The target was a bacterial VOC domain-containing protein.

Target sequence: MRYTAALISVADIHVSRAFYEELFGLELDHDYGINVSFSCGLALQQNFAWLAGVPEESVVKRSHNMELCFETKDFDEFLKKLNSRPDIRRLGDVVEHGWGQRVVRLYDPDGHLIEAGEDMEMVVRRFLASGMTMEEVSARMDVSIEDLEKLLTAE

Starting binder: SPEKDVVFVYLLFDILKFLHQAVEQGYSEEELRRLAAYLVEQAVAKFVRAIYGGDGGEPTDEEVEALRRRYAAVASKFIDKVAEQRRAQ

This is the structural model for those sequences.
């Protein structure tokens, strides 16, 4: 068995394509008209209910039974983009998890849940920039100073 | 190597994320240690695939065991910390 794509139902292929390209910077792989694939393995399908042979009303918005997960190395810049788009509905405010990562949940144009999360190297750098010592960061994140240093100096 | 070190630390963060989630869901210490054993084996498998899966060859059994011990030590220390905090509450 070979995994090929996650196919999501979209009402308007052009609106959804623009959403993912503009907000998440996804690279187009193929454009088949009412079916579009991105190189990451996400695909958009207009007329999904017809294609799958199911009733239109069975295509449920905001079902909360799946989410698409993205990570960014520039979470503050993503928040600026998101804040400039009052048309984009969010599930809630930014949440900081116990391990330090910030995340925000939002919906695509068709009500698919998306989690955008902070890259973990950037979490470490944010803690240091806030005035924490390496010892404090190590205790906060439960990762040794040695391993944190290896992460920070690898690039 | 820097590539190995980065991969190691990111997979370590994944272990800690899932342990944090399990703590929030009320897992007992025994359940956390069982979950940690599973998460460690998954991290080892992912590390091996990421570092050796192309043209990188095969790791030795000793290298795999050393990697497993490093992940297990961090997971165990985290669970010990949680258990101590729960006793203090």

All structures and rankings here were predicted by computation, and none was checked by experiment.

The first mutant combined Val9→Arg and Gln21→Met in the binder's first helix. Val9 had rested against the target's Asp147 and Leu151, and Gln21 against its Trp99. The mutant ranked far worse, so the starting binder remained the working design. No reliable complex was predicted. A long, charged arginine may have fitted poorly where a compact valine met a leucine, although the two changes were not tested separately.

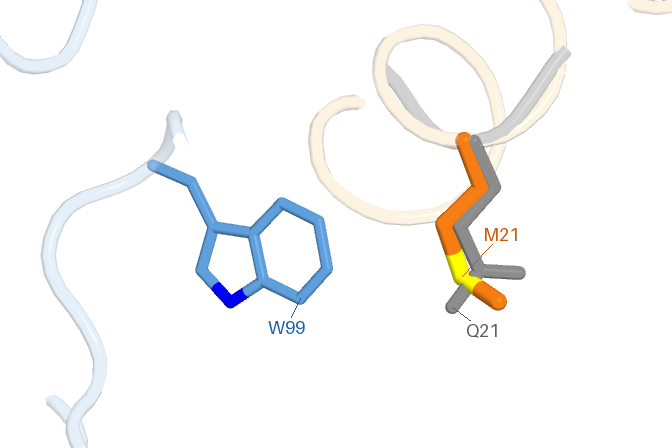
Gln21→Met, overlaid on the earlier pose near target Trp99, with the old side chain gray, the new one orange and the target blue. Here and below, any dashes link polar atoms that lie close in one sampled model; the text counts only contacts that most of the models share.

Next came Tyr38→Phe in the second helix and Gln85→Arg in the third, replacing residues that had no lasting contact with the target. The ranking hardly moved, and neither change was kept. The new side chains also stayed clear of the target, which probably explained their small effect.

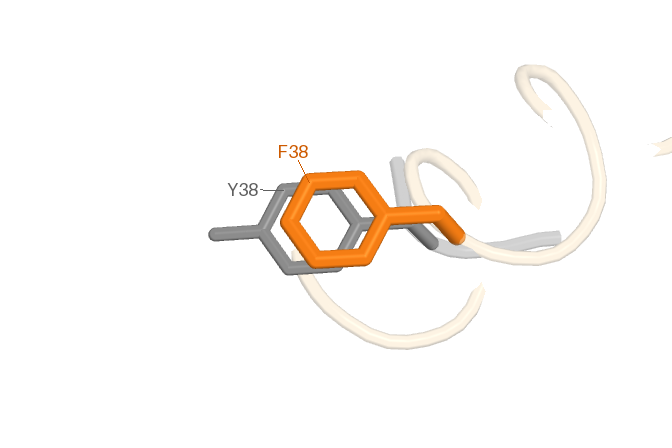
Tyr38→Phe, with no target residue near enough to be drawn.

Lys17→Val and Lys81→Gly altered the first and third helices. Lys17 had formed a salt bridge with target Glu71 and lain against target Trp99 and Met120, while Lys81 had paired with target Asp142. The changes were expected to reduce affinity sharply and were dropped. The binder could not be placed with confidence. Lost reach and charge were plausible causes, as was glycine's tendency to loosen a helix.

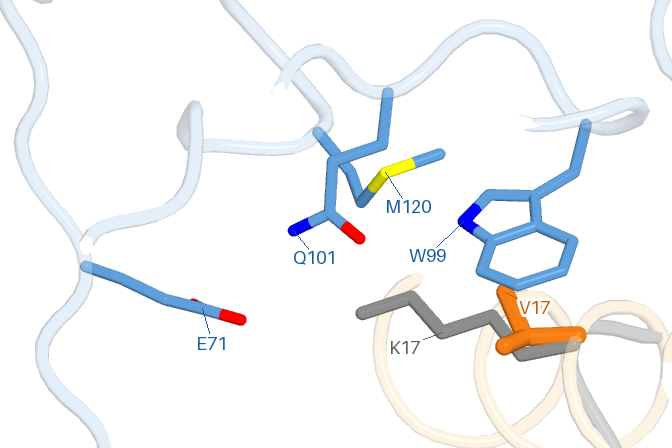
Lys17→Val, overlaid on the earlier pose, with target Glu71, Trp99, Gln101 and Met120.

Val9→Tyr was paired with Arg70→His in the third helix. Val9 had touched the target's Asp147 and Leu151, and Arg70 had made a salt bridge to that same aspartate, close to the like charge of target Lys150. This mutant fell far below the working design and gave no dependable binding arrangement. Tyrosine may have been too bulky for the valine's place, and a shorter, mostly neutral histidine was unlikely to preserve the salt bridge.

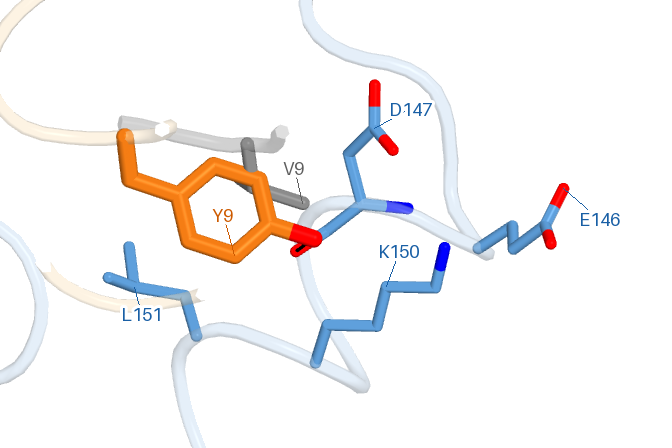
Val9→Tyr beside target Glu146, Asp147, Lys150 and Leu151.

Tyr10→Ile and His20→Tyr both lay in the first helix. Tyr10 had hydrogen-bonded to the target's Asp119 and Glu121 backbone and leaned on its Leu151, while His20 had met target Trp99. The pair was expected to hurt considerably and was set aside. Tyr20 reached target Gly98 and Trp99, and binder Val6 picked up target Ala154, but Ile10 made no stable contact and the salt bridge from binder Lys17 disappeared. Losing the reach and hydroxyl of Tyr10 seemed the likeliest cost.

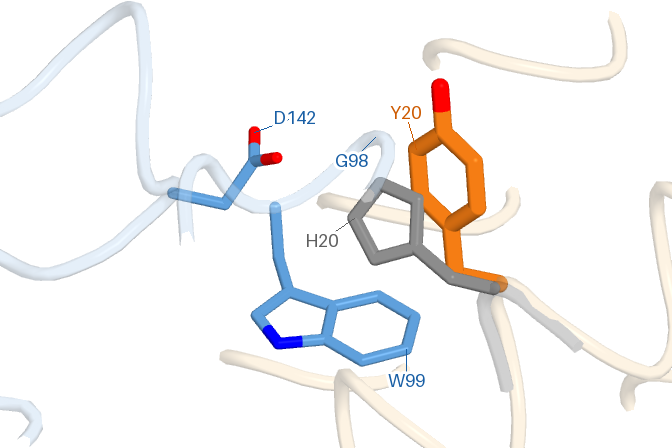
His20→Tyr with target Gly98, Trp99 and Asp142.

Another mutant carried Asp5→Glu and Lys17→Ser. Asp5, early in the first helix, had touched target Lys150, and Lys17 had spanned the target's Glu71, Trp99 and Met120. It ranked much worse and was discarded, with no trustworthy complex to inspect. Because glutamate preserved the charge at position 5, suspicion fell more on the shortening of residue 17, though this remained an inference.

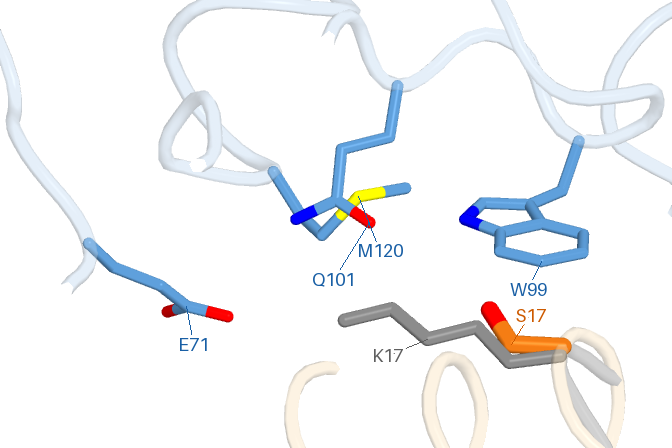
Lys17→Ser, overlaid on the earlier pose, with target Glu71, Trp99, Gln101 and Met120.

Phe8→Tyr in the first helix was then combined with Val74→Tyr in the third. Phe8 had lain against target Asp147, whereas Val74 had only grazed target Asp142. The mutant ranked better and became the working design. Tyr74 settled against the target's Val143 and Asp147 and hydrogen-bonded to its Ser144, including the backbone, and to Asp147. Binder Val9 gained target Lys150, while binder Pro2 lost target Ala154. Since Tyr8 merely brushed the target, the contacts suggested that the benefit came from a ring at position 74 long enough to deliver a hydroxyl to polar partners, but neither change was isolated.

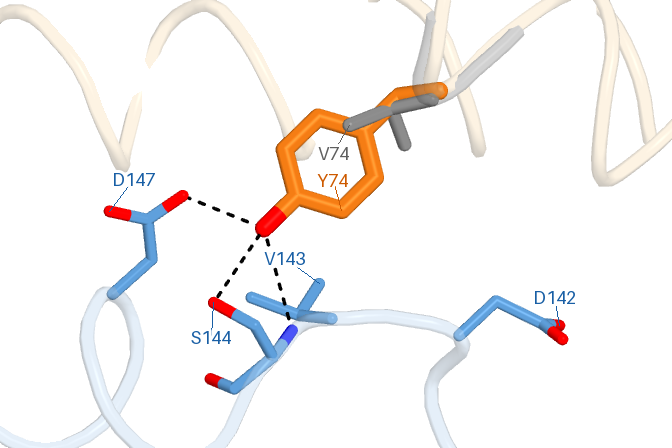
Val74→Tyr beside target Asp142, Val143, Ser144 and Asp147.

Asp5→Tyr and Leu12→Ala replaced first-helix residues that had touched the target's Lys150 and Val143, respectively. Predicted affinity dropped steeply, and the changes were not retained. Tyr5 still met the lysine, but Ala12 no longer reached the target, and binder Phe13 lost target Leu151. New contacts from binder Pro2 and Tyr10 did not compensate. Thinner hydrophobic packing probably contributed, as might the removal of a negative charge beside a lysine.

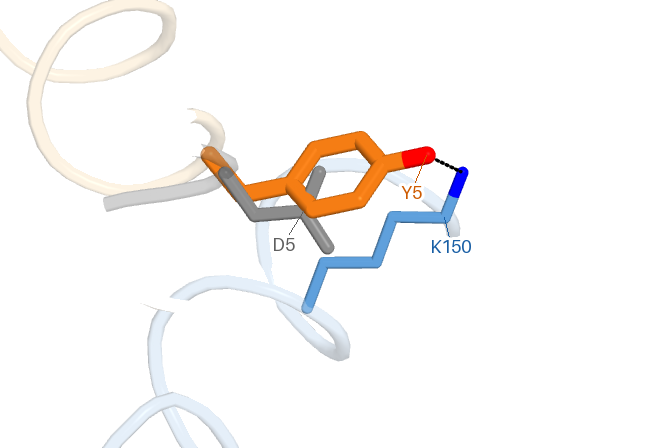
Asp5→Tyr next to target Lys150.

Phe13→Trp came with Tyr74→Leu. Phe13, in the first helix, had nestled among the target's Met120, Met141, Val143 and Leu151, and Tyr74 had hydrogen-bonded to its Ser144 and Asp147. The result ranked far below the working design. Trp13 kept the phenylalanine's partners and added target Val124 and a hydrogen bond to the Met141 backbone. However, Leu74 had no steady partner, binder Val9 lost target Leu151, and binder Leu12 lost target Val143. The larger ring may have displaced its neighbors, while leucine could not replace the tyrosine's hydrogen bonds.

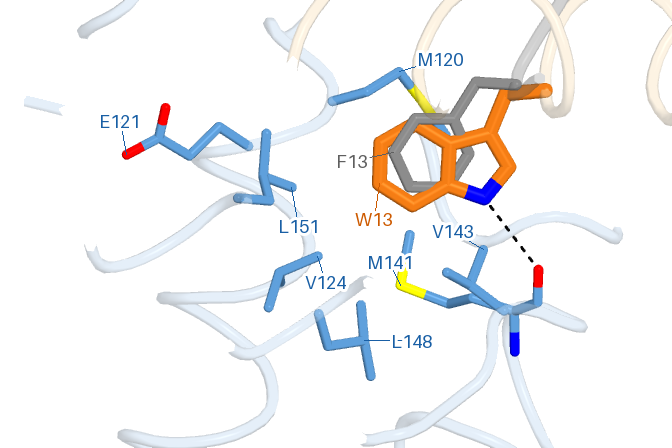
Phe13→Trp among target Met120, Val124, Met141, Val143 and Leu151.

In the following mutant, Phe13→Leu altered the residue in that hydrophobic patch, and Arg70→Leu altered the salt-bridge partner of target Asp147. Together they were expected to hurt badly, and both were dropped. The prediction settled on no reliable placement. Leucine probably filled the patch less completely than phenylalanine, and at position 70 it offered no charge to the aspartate.

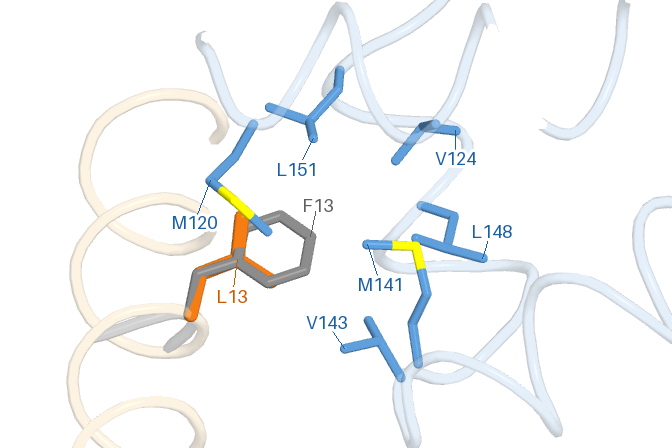
Phe13→Leu, overlaid on the earlier pose, with target Met120, Met141, Val143 and Leu151.

Phe13→His and Phe78→Val exchanged the ring facing the target's methionines and a third-helix ring that had rested on target Asp142. The ranking was much worse, leaving the working design as it was. Without a convincing complex, the cause could only be inferred: polar histidine seemed ill suited to a nonpolar patch, and valine may have been too short at position 78.

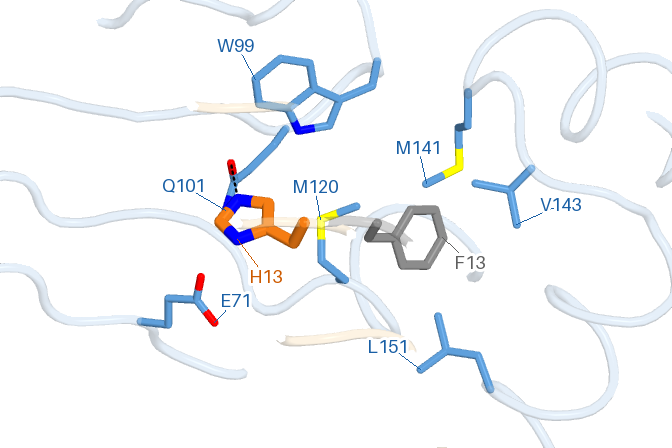
Phe13→His with target residues including Trp99, Met120, Met141, Val143 and Leu151.

His20→Pro was tried alongside Tyr74→Arg. His20 by then touched the target's Gly98 and Trp99, and Tyr74 engaged its Val143, Ser144 and Asp147. A large loss of affinity was predicted, and neither change was adopted. The binder's position became uncertain. Proline, which lacks a backbone amide hydrogen, probably disturbed the first helix, and a flexible arginine may have been a poor substitute for a rigidly held hydroxyl.

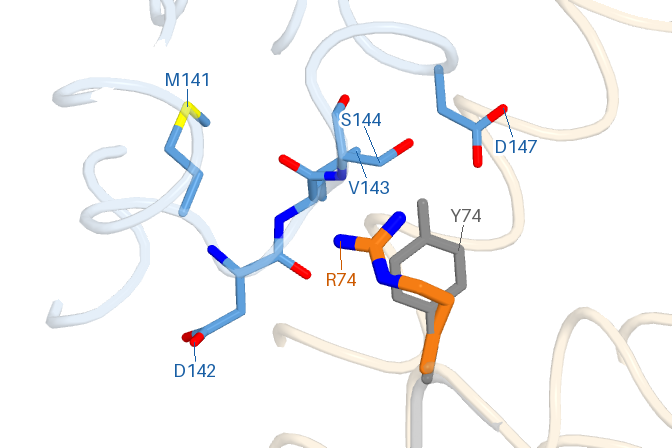
Tyr74→Arg, overlaid on the earlier pose, with target Asp142, Val143, Ser144 and Asp147.

Glu24→Asp in the first helix and Tyr38→Glu in the second involved residues with no persistent target contact. The pair was expected to help and entered the working design. Neither new residue made steady contact either, and binder Lys17 lost both its salt bridge to target Glu71 and its contact with target Met120. The contacts did not explain the gain, but they suggested that this salt bridge was dispensable.

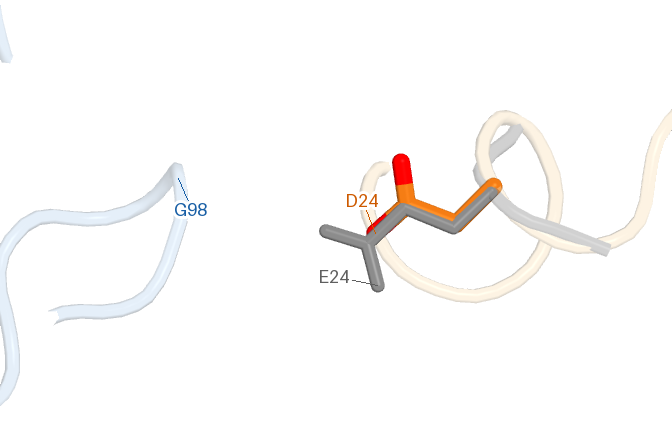
Glu24→Asp with target Gly98.

Asp5→Pro and Tyr74→Trp followed, at the neighbor of target Lys150 and the hydrogen-bonding partner of target Ser144 and Asp147. This combination ranked far worse and was left behind. Pro5 still touched the lysine. Trp74 lay against target Asp142 and bonded to its backbone, giving up the tyrosine's partners, while binder Leu16 moved from that aspartate to target Trp99. An aromatic ring alone thus seemed insufficient at position 74, although proline may also have strained the first helix.

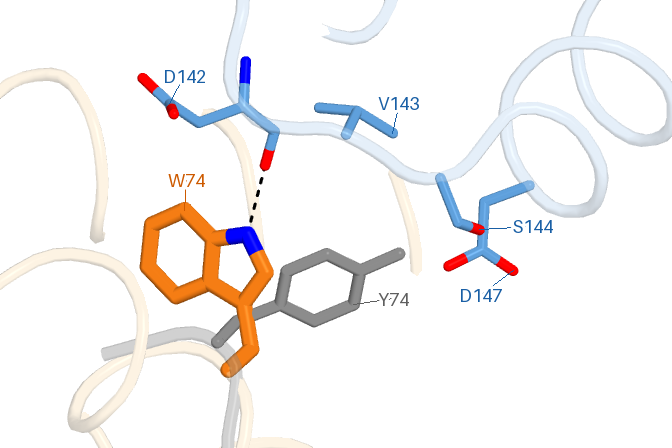
Tyr74→Trp beside target Asp142, Val143, Ser144 and Asp147.

Tyr8→Phe, a return to the starting residue, was joined by Gln21→Met. Tyr8 had come to rest on target Asp147, and Gln21 on target Trp99. The changes were expected to enhance affinity, and both were carried forward. Each new residue kept the same partner. Binder Pro2 and Val6 gained the target's Ala154 and Leu151, respectively, and Tyr74 shifted its packing from target Asp147 to Ser144. Methionine may have suited the tryptophan ring better than a polar amide, though its share was not isolated. Its acceptance here also pointed to Arg9 as the first mutant's likelier problem.

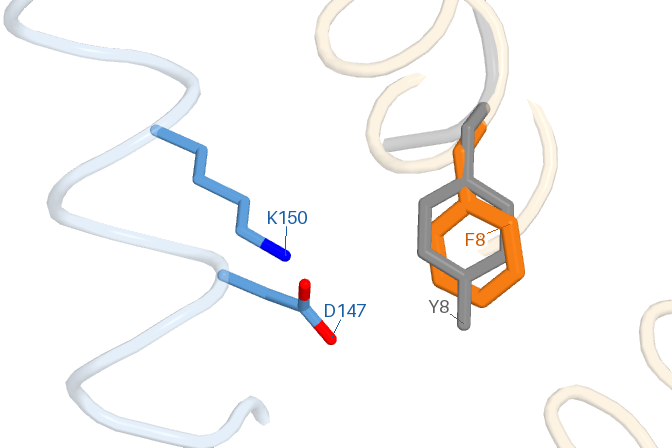
Tyr8→Phe near target Asp147 and Lys150.

Val9→Ile was combined with Gln85→Glu. Val9 had contacted the target's Asp147 and Leu151, while Gln85 had no regular partner there. The mutant ranked about level with the working design and did not replace it. Ile9 added target Lys150 and Glu85 remained out of contact, but binder Val6 and Phe8 lost their target contacts. The gains and losses may simply have balanced.

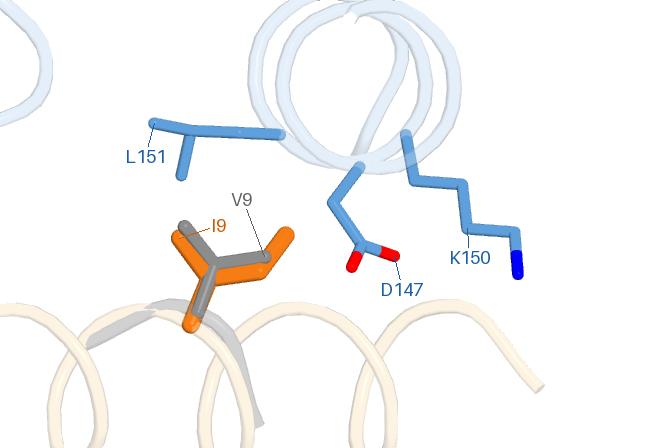
Val9→Ile with target Asp147, Lys150 and Leu151.

The best design overall carried Gln21→Met, Glu24→Asp, Tyr38→Glu and Val74→Tyr. It ranked far better than the start, and its interface was predicted with confidence.

Final binder: SPEKDVVFVYLLFDILKFLHMAVDQGYSEEELRRLAAELVEQAVAKFVRAIYGGDGGEPTDEEVEALRRRYAAYASKFIDKVAEQRRAQ

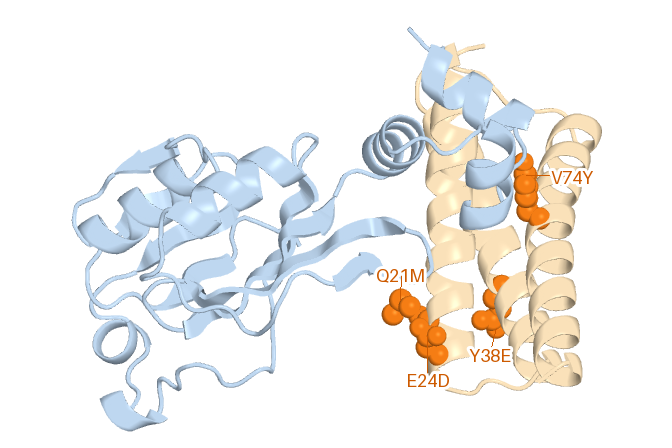
The final complex, with the target pale blue, the binder pale orange and side chains that differ from the start as orange spheres.

The predictions favored a binder whose first helix laid closely fitting nonpolar side chains on the target's Met120, Met141, Val143 and Leu151. That meant phenylalanine at position 13, leucine at 12, and valine or isoleucine at 9, with Tyr10 adding hydrogen bonds to target Asp119 and the Glu121 backbone. Further along, binder Lys17, His20 and Met21 met target Trp99, and side-chain length at 17 appeared to matter more than a salt bridge. On the third helix, the favored residues were tyrosine at 74, bonding to target Ser144 and Asp147, Phe78 against target Asp142, and positive Arg70 and Lys81 opposite those aspartates.

Because changes came in pairs, the warnings for single positions remained tentative. The predictions disfavored mutants with arginine or tyrosine at 9, shorter side chains at 10, 12, 17 or 78, any tested replacement of Phe13 or Tyr74, loss of positive charge at 70 or 81, or a new proline or glycine in the contacting helices.